# Fitting a minibinder to a DUF5615 protein

The surface covered here belongs to a DUF5615 domain-containing protein from Halococcus. It spans a helix bearing histidine, glutamine, tyrosine and arginine, and a neighboring stretch where a proline leads into a second tyrosine and a glutamate. The binder meets it with three helices.

Target sequence: MAYRILCDENVDPHTVQYLEREGHEAIHVGQALALGVDDHEVAAYAHENEMVILTNDTDFLDPSLHPDRTVLFYTNNRIPAYELAALVAELTEYYPSQNDLPDELYLAEKNG

Starting binder: SDADLEPMSDDQVVEAERLLTSDDIDQVLDEAAAEIGGRPLSKEERDRIHRRAIQRVRRRKAQ

Predicted structure:
């Protein structure tokens, strides 16, 4: 199943291409909006376009930021882009549809 | 020799990725998929294959 993914500003832009090769729809906030837009605007865009947000920015975990958001959160800001995309790809084994995702999901690095 | 067998660190992969174009990334993925060939490999084996493909593509660009 394909997700629609908005990659936040700090996500390596190459992640988009890896996600697309995995069968997802993906766009980076720098392409969809601009770099430097505030988190409220990012969350509103994601909601309007039925996208899940991929981010390492803890601001997106604050429920007061936006009433409706679905966030895939990772902590390792030095993760290779291909590994980040692989973590997202593995989610479809547990969440076949984007609508099955919880409001916030913490991506955990796998040891293999 | 043994130095040639050293795996890339996460930091080395991130730096290498920054230097790759969109066409380079497609080439990396195509070469990794071809090497995997549908075999049921572990995550560690798939990572090793992917990182080796990055090194190959990067070296070809450096000439």
């Amino acid at each position: 199943m394909a997700y629609r993914i908005l990659c936040d500003e700090n996500v390596d832009p190459h992640t988009v291409q890896y996600l697309e090769r995995e069968g997802h729809e993906a766009i980076h906030v720098g392409q969809a909006l601009a770099l430097g837009v505030d988190d409220h605007e990012v969350a509103a865009y994601a909601h309007e376009n039925e996208m899940v947000i991929l981010t390492n920015d803890t601001d997106f975990l604050d429920p007061s930021l936006h009433p409706d958001r679905t966030v895939l959160f990772y902590t390792n800001n030095r993760i290779p882009a291909y590994e980040l995309a692989a973590l997202v790809a593995e989610l479809t084994e547990y969440y076949p549809s984007q609508n099955d995702l919880p409001d916030e999901l913490y991506l955990a690095e796998k040891n293999g | 020799s043994d130095a040639d067998l050293e795996p890339m660190s996460d930091d080395q992969v991130v730096e290498a990725e920054r230097l790759l174009t969109s066409d380079d990334i497609d080439q990396v993925l195509d070469e990794a998929a071809a090497e995997i060939g549908g075999r049921p490999l572990s995550k560690e084996e798939r990572d090793r294959i992917h990182r080796r493909a990055i090194q190959r593509v990067r070296r070809r660009k450096a000439q």

All structures and binding effects here are inferred by computation, not observed. Each variant is built on and compared with the reference, the best design so far. Substitutions always refer to the binder.

## The two tyrosines and their surroundings

Is there any binding benefit from D11N, E44P and H50R? None: they are a large predicted liability, with no reliable binding pose. Asp11 had paired with target Arg78, and His50 lay against target Tyr18 and Tyr82. Glu44 had no lasting contact, but proline could distort helix 3. Any of these might matter.

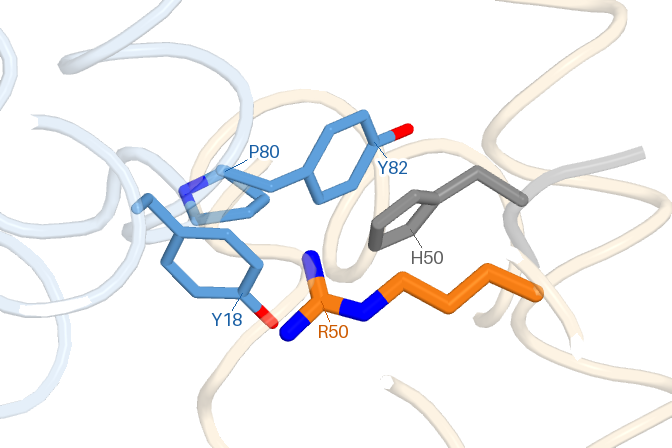
H50R is overlaid on the reference pose near Tyr18, Pro80 and Tyr82, with the old side chain gray, the new one orange and target residues blue. Only one of the repeated predictions is pictured each time, with dashes for its possible hydrogen bonds; the text follows the consensus of the predictions, so the two can differ.

What do V13A and L29E do to affinity? They sharply reduce it in the prediction, and the pose becomes uncertain. Val13 had rested on target Pro80 and Tyr82, and Leu29 on target Tyr18 and Arg21. Less nonpolar cover and a charge beside a ring are both plausible costs.

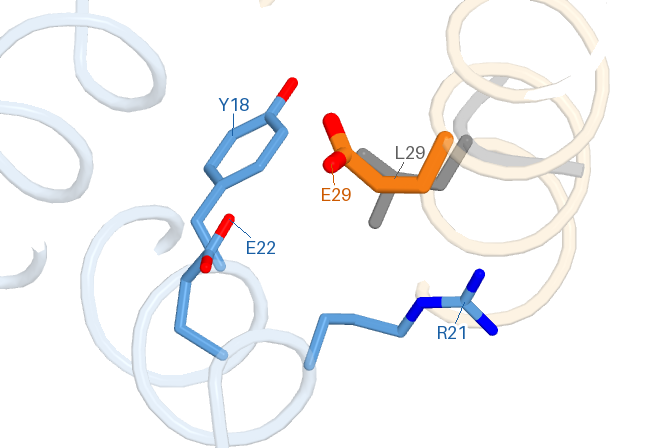
L29E is shown with target Tyr18, Arg21 and Glu22.

If you tried V13K, I25V and H50F, what would you anticipate? A steep decline is predicted, without a dependable pose. Lysine brings charge to Val13's nonpolar site, valine shortens the Ile25 side chain that reached target His14, Gln17 and Tyr18, and phenylalanine replaces the histidine by both tyrosines. Their effects cannot be separated.

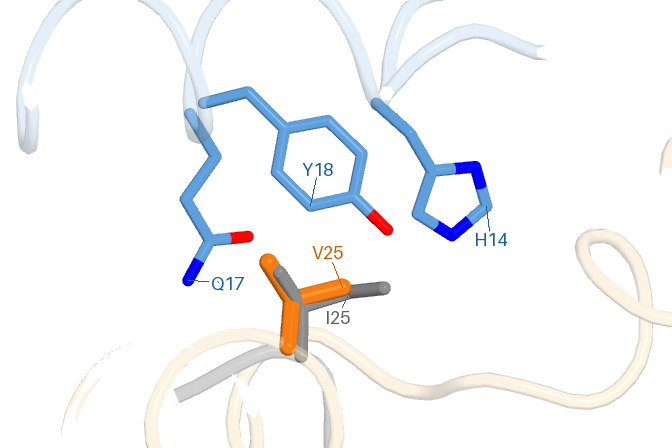
I25V is shown with target His14, Gln17 and Tyr18.

Does binding gain from E17I, I25Q and R51F? No, modelled binding is far worse and the placement unresolved. Binder Glu17 had hydrogen-bonded to target Tyr18 and the backbone of Ala81 and Tyr82, which an isoleucine side chain cannot do. Glutamine makes position 25 polar, and phenylalanine cannot keep Arg51's bonds to target Tyr82 and Glu83.

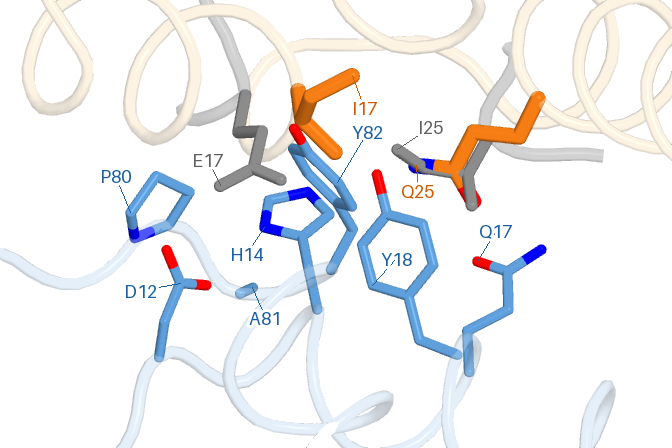
E17I and I25Q are overlaid on the reference pose near target His14, Gln17, Tyr18 and Tyr82.

How does affinity respond to D10K, E17V and D26Q? Computed affinity drops heavily, and no clear pose emerges. Lysine at position 10 might suit nearby target Glu83, but valine again removes Glu17's side-chain hydrogen bonds, and glutamine gives up Asp26's salt bridge to target Arg21.

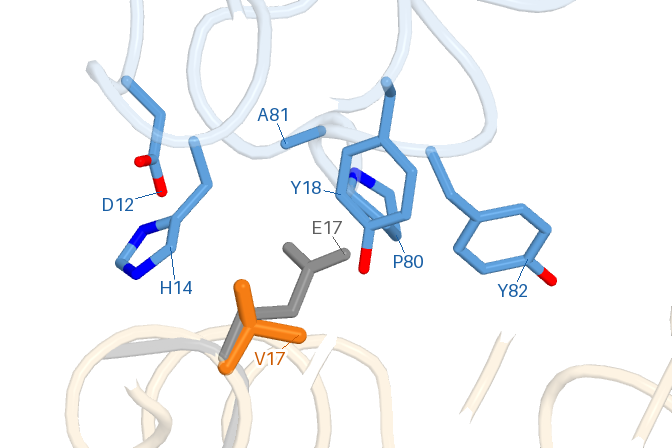
E17V is overlaid on the reference pose near target Tyr18, Ala81 and Tyr82.

What would you expect from S22Y with H50N? The prediction is a large decline, with the binder's placement in doubt. Tyrosine may crowd the spot where Ser22 bonded to target Gln17, while asparagine offers the target tyrosines no ring.

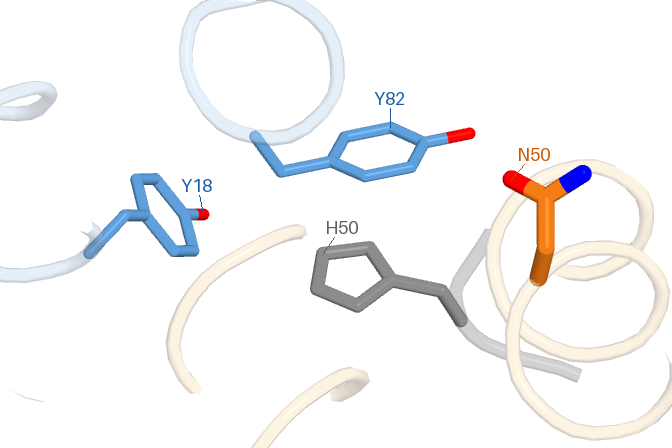
H50N is overlaid on the reference pose beside target Tyr18 and Tyr82.

Is there any benefit from D10E alone? None: it is a major predicted liability. The longer side chain still touches target Pro80 and now reaches Arg78 and hydrogen-bonds to Asn76, while binder Ile54 meets target Tyr82. However, its charge sits near target Glu109 as well as Glu83. Repulsion may contribute, though the added contacts leave so large a loss poorly explained.

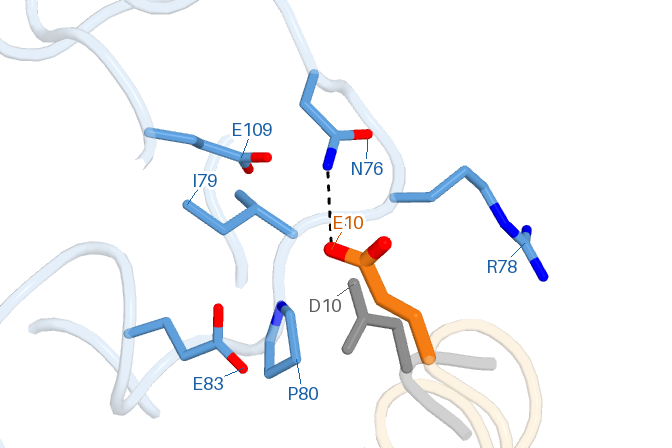
D10E is shown with target Asn76, Arg78, Pro80, Glu83 and Glu109.

What does H50L do to affinity? It greatly reduces predicted affinity and leaves no trustworthy pose. This isolates position 50: a nonpolar side chain is not enough. The likely inference is that target Tyr18 and Tyr82 prefer a flat ring.

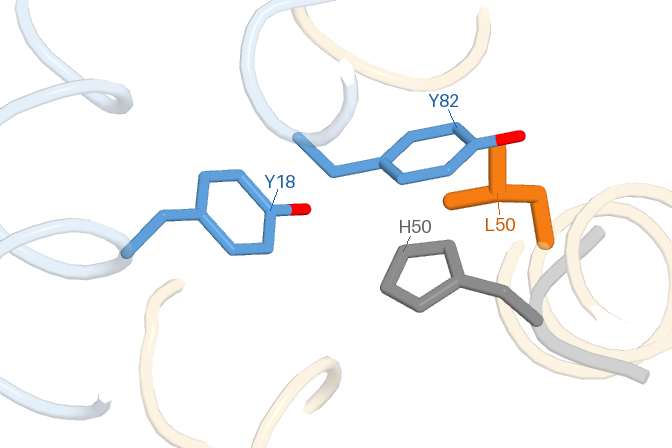
H50L is overlaid on the reference pose beside target Tyr18 and Tyr82.

## The rim of the interface

If you tried T21S, what would you anticipate? An improvement is predicted, and this variant becomes the reference. Neither threonine nor serine holds a steady target contact from this loop, so contacts do not explain it. The smaller side chain may ease the turn into helix 2.

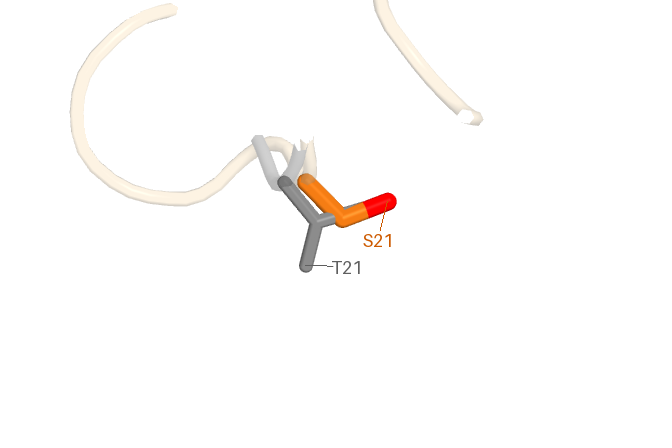
T21S is shown, with no target residue close enough to draw.

Is anything gained from D30A and D47N? No, predicted binding is much poorer. Alanine loses the salt bridge to target Arg21. Asparagine removes a like charge near target Glu83 and still touches Tyr82, but loses its hydrogen bond there. Target Tyr18 also trades packing with binder Glu17 for contact with His50. The lost polar bonds may outweigh the relief from repulsion.

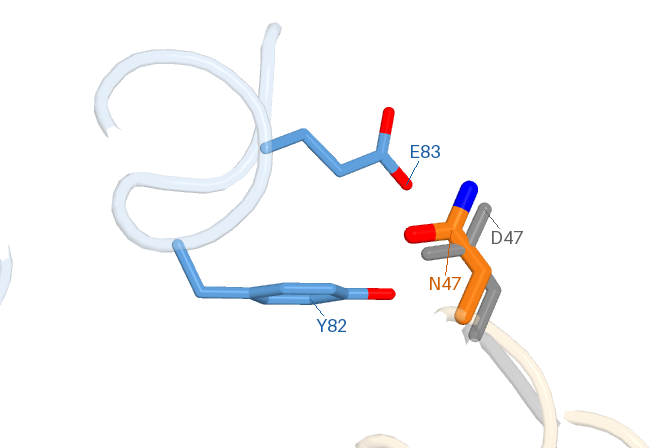
D47N is shown with target Tyr82 and Glu83.

What does I49R do to affinity? Modelled affinity falls sharply, and the pose is no longer credible. Ile49 had no regular target contact, so the interface offers no explanation. It may help hold the binder's helices together, a job poorly suited to a charged arginine.

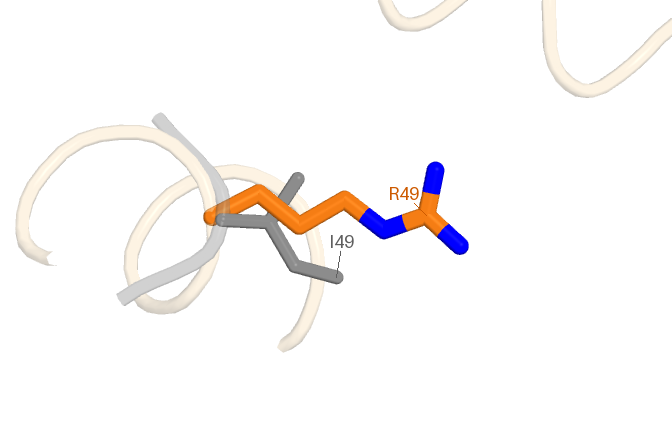
I49R is overlaid on the reference pose, with no target residue close enough to draw.

What would you expect from D11P with K43G? A large decline is computed. Proline loses the salt bridge to target Arg78. Lys43 only grazed target Glu83, and glycine, which can loosen a helix, only grazes target Lys110. Binder His50 and Ile54 gain tyrosine contacts, but Glu17's packing against target Tyr18, Ser22's hydrogen bond to Gln17 and Asp26's bridge to Arg21 disappear, suggesting a shifted fit.

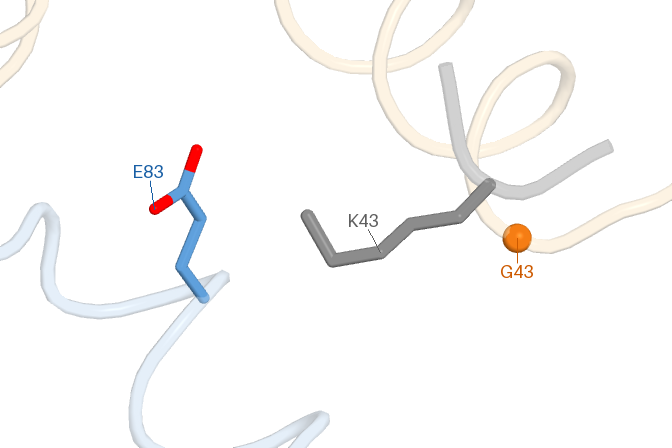
K43G is shown with target Glu83.

## Helix 2 and the face around target Gln17 and Arg21

Is there any benefit from S22D with D26L? Yes, a predicted benefit, and both join Ser21 in the reference. Asp22 hydrogen-bonds to target His14 as well as Gln17. Leu26 gives up polar bonds to target Gln17 and Arg21 and lies against Gln17, which binder Ile25 leaves, while His50 gains packing with target Tyr18. An acid can stabilize the start of a helix and leucine favors helices, but neither substitution can be credited alone.

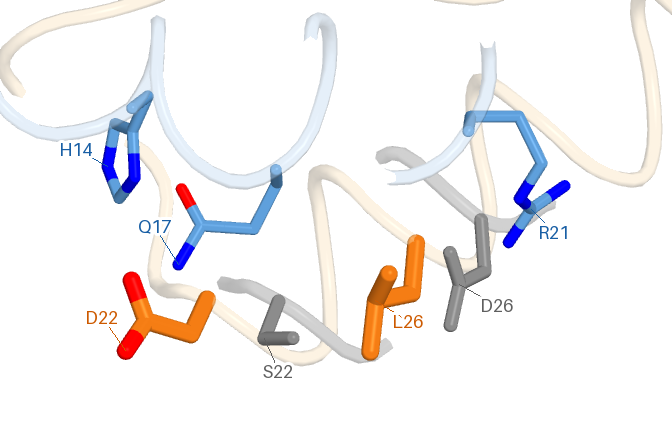
S22D and D26L are shown with target His14, Gln17 and Arg21.

How does affinity respond to S21L and D30F? It is predicted to fall a long way, with no settled pose. Leucine adds bulk where Ser21 just brushed target His14, and phenylalanine removes Asp30's salt bridge to target Arg21. Both variants lacking that acid fare badly, though each carries another change.

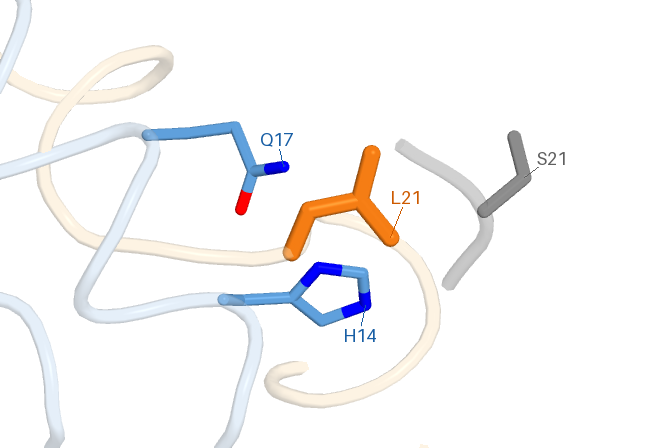
S21L is overlaid on the reference pose near target His14 and Gln17.

If you tried R18T, L20V and L29M, what would you anticipate? A severe decline is predicted, and the docking is uncertain. Arg18 only skimmed target Asp12, Leu20 bonded to target His14 through its backbone, and methionine keeps position 29 nonpolar beside target Tyr18 and Arg21. These contacts reveal no obvious cause.

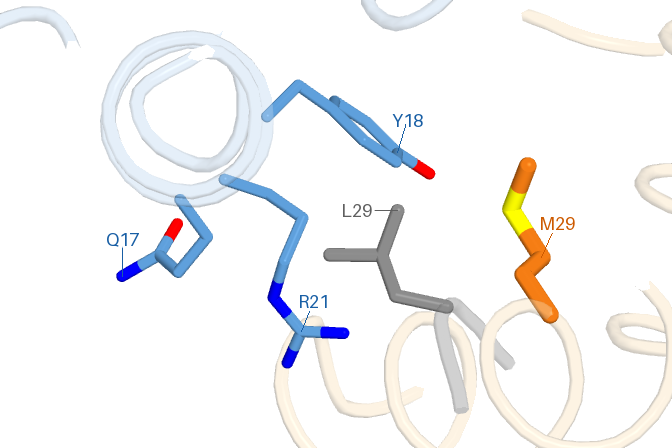
L29M is overlaid on the reference pose near target Gln17, Tyr18 and Arg21.

Does binding benefit from S21R, L29S and D47F? No, they are a large computed liability and yield no convincing pose. Arginine enlarges the loop residue near target His14, serine puts a polar group beside target Tyr18, and phenylalanine cannot keep Asp47's hydrogen bond to target Tyr82. The blame may be shared.

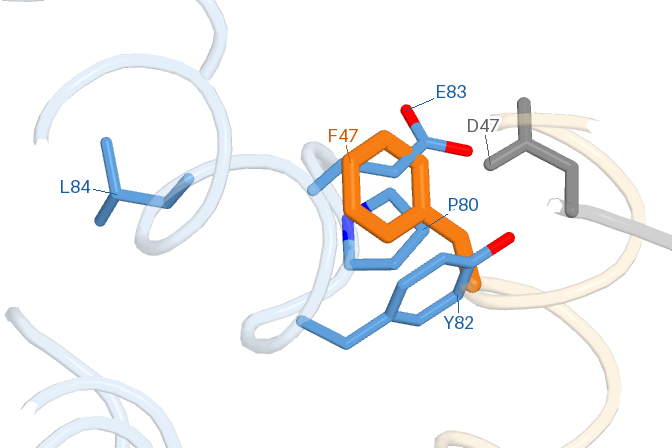
D47F is overlaid on the reference pose near target Pro80, Tyr82, Glu83 and Leu84.

What do L29A, P40K and H50F do to affinity? They raise it in the prediction, and all three are kept. Ala29 still touches target Tyr18 and Arg21, and Lys40 forms a salt bridge with target Glu93 where proline had no steady contact. Phe50 lies against both tyrosines, without histidine's hydrogen bond to Tyr18.

Binder Ile25, Leu26 and Val28 gain contacts with target Gln17, Arg21 and Tyr18 respectively, perhaps because alanine lets helix 2 settle closer. Asp22's bond to target Gln17 and Arg51's bridge to Glu83 are lost. H50F also appeared in an unsuccessful variant, so its companions evidently matter.

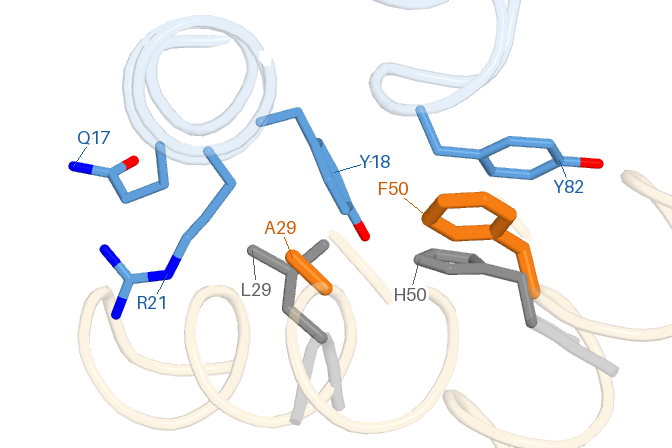
L29A and H50F are shown with target Gln17, Tyr18, Arg21 and Tyr82.

## What this target wants

The best design carries T21S, S22D, D26L, L29A, P40K and H50F. It is predicted to bind far better than the starting design, with a confidently modelled interface.

Final binder: SDADLEPMSDDQVVEAERLLSDDDILQVADEAAAEIGGRKLSKEERDRIFRRAIQRVRRRKAQ

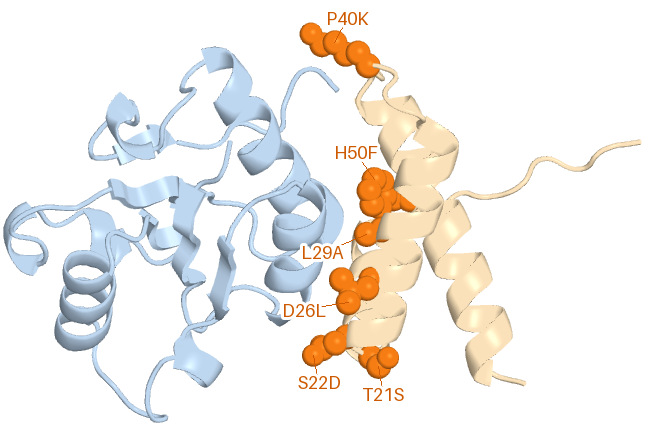
The final complex shows the target in pale blue, the binder in pale orange and the side chains that differ from the start as orange spheres.

The predictions favor covering target Tyr18 and Tyr82 with a ring at binder position 50, surrounded by nonpolar side chains at 13, 25, 26 and 29, where alanine suffices. They also favor keeping Glu17's hydrogen bonds to target Tyr18 and the backbone of Ala81 and Tyr82, and those of Asp47 and Arg51 to Tyr82.

Around this center, the favored design pairs binder Asp11 with target Arg78, Asp22 with His14, Asp30 with Arg21, and Lys40 with Glu93. Binder Lys43 and Arg46 meet target Glu83 and Glu90, and a small serine suits loop position 21.

Single substitutions argue most clearly against glutamate at 10, leucine at 50 and arginine at 49. With less certainty, because they were tested only in combination, the predictions also disfavor nonpolar residues at 17, polar ones at 25 or 29, bulk at 21, and removing the acids at 11, 30 or 47.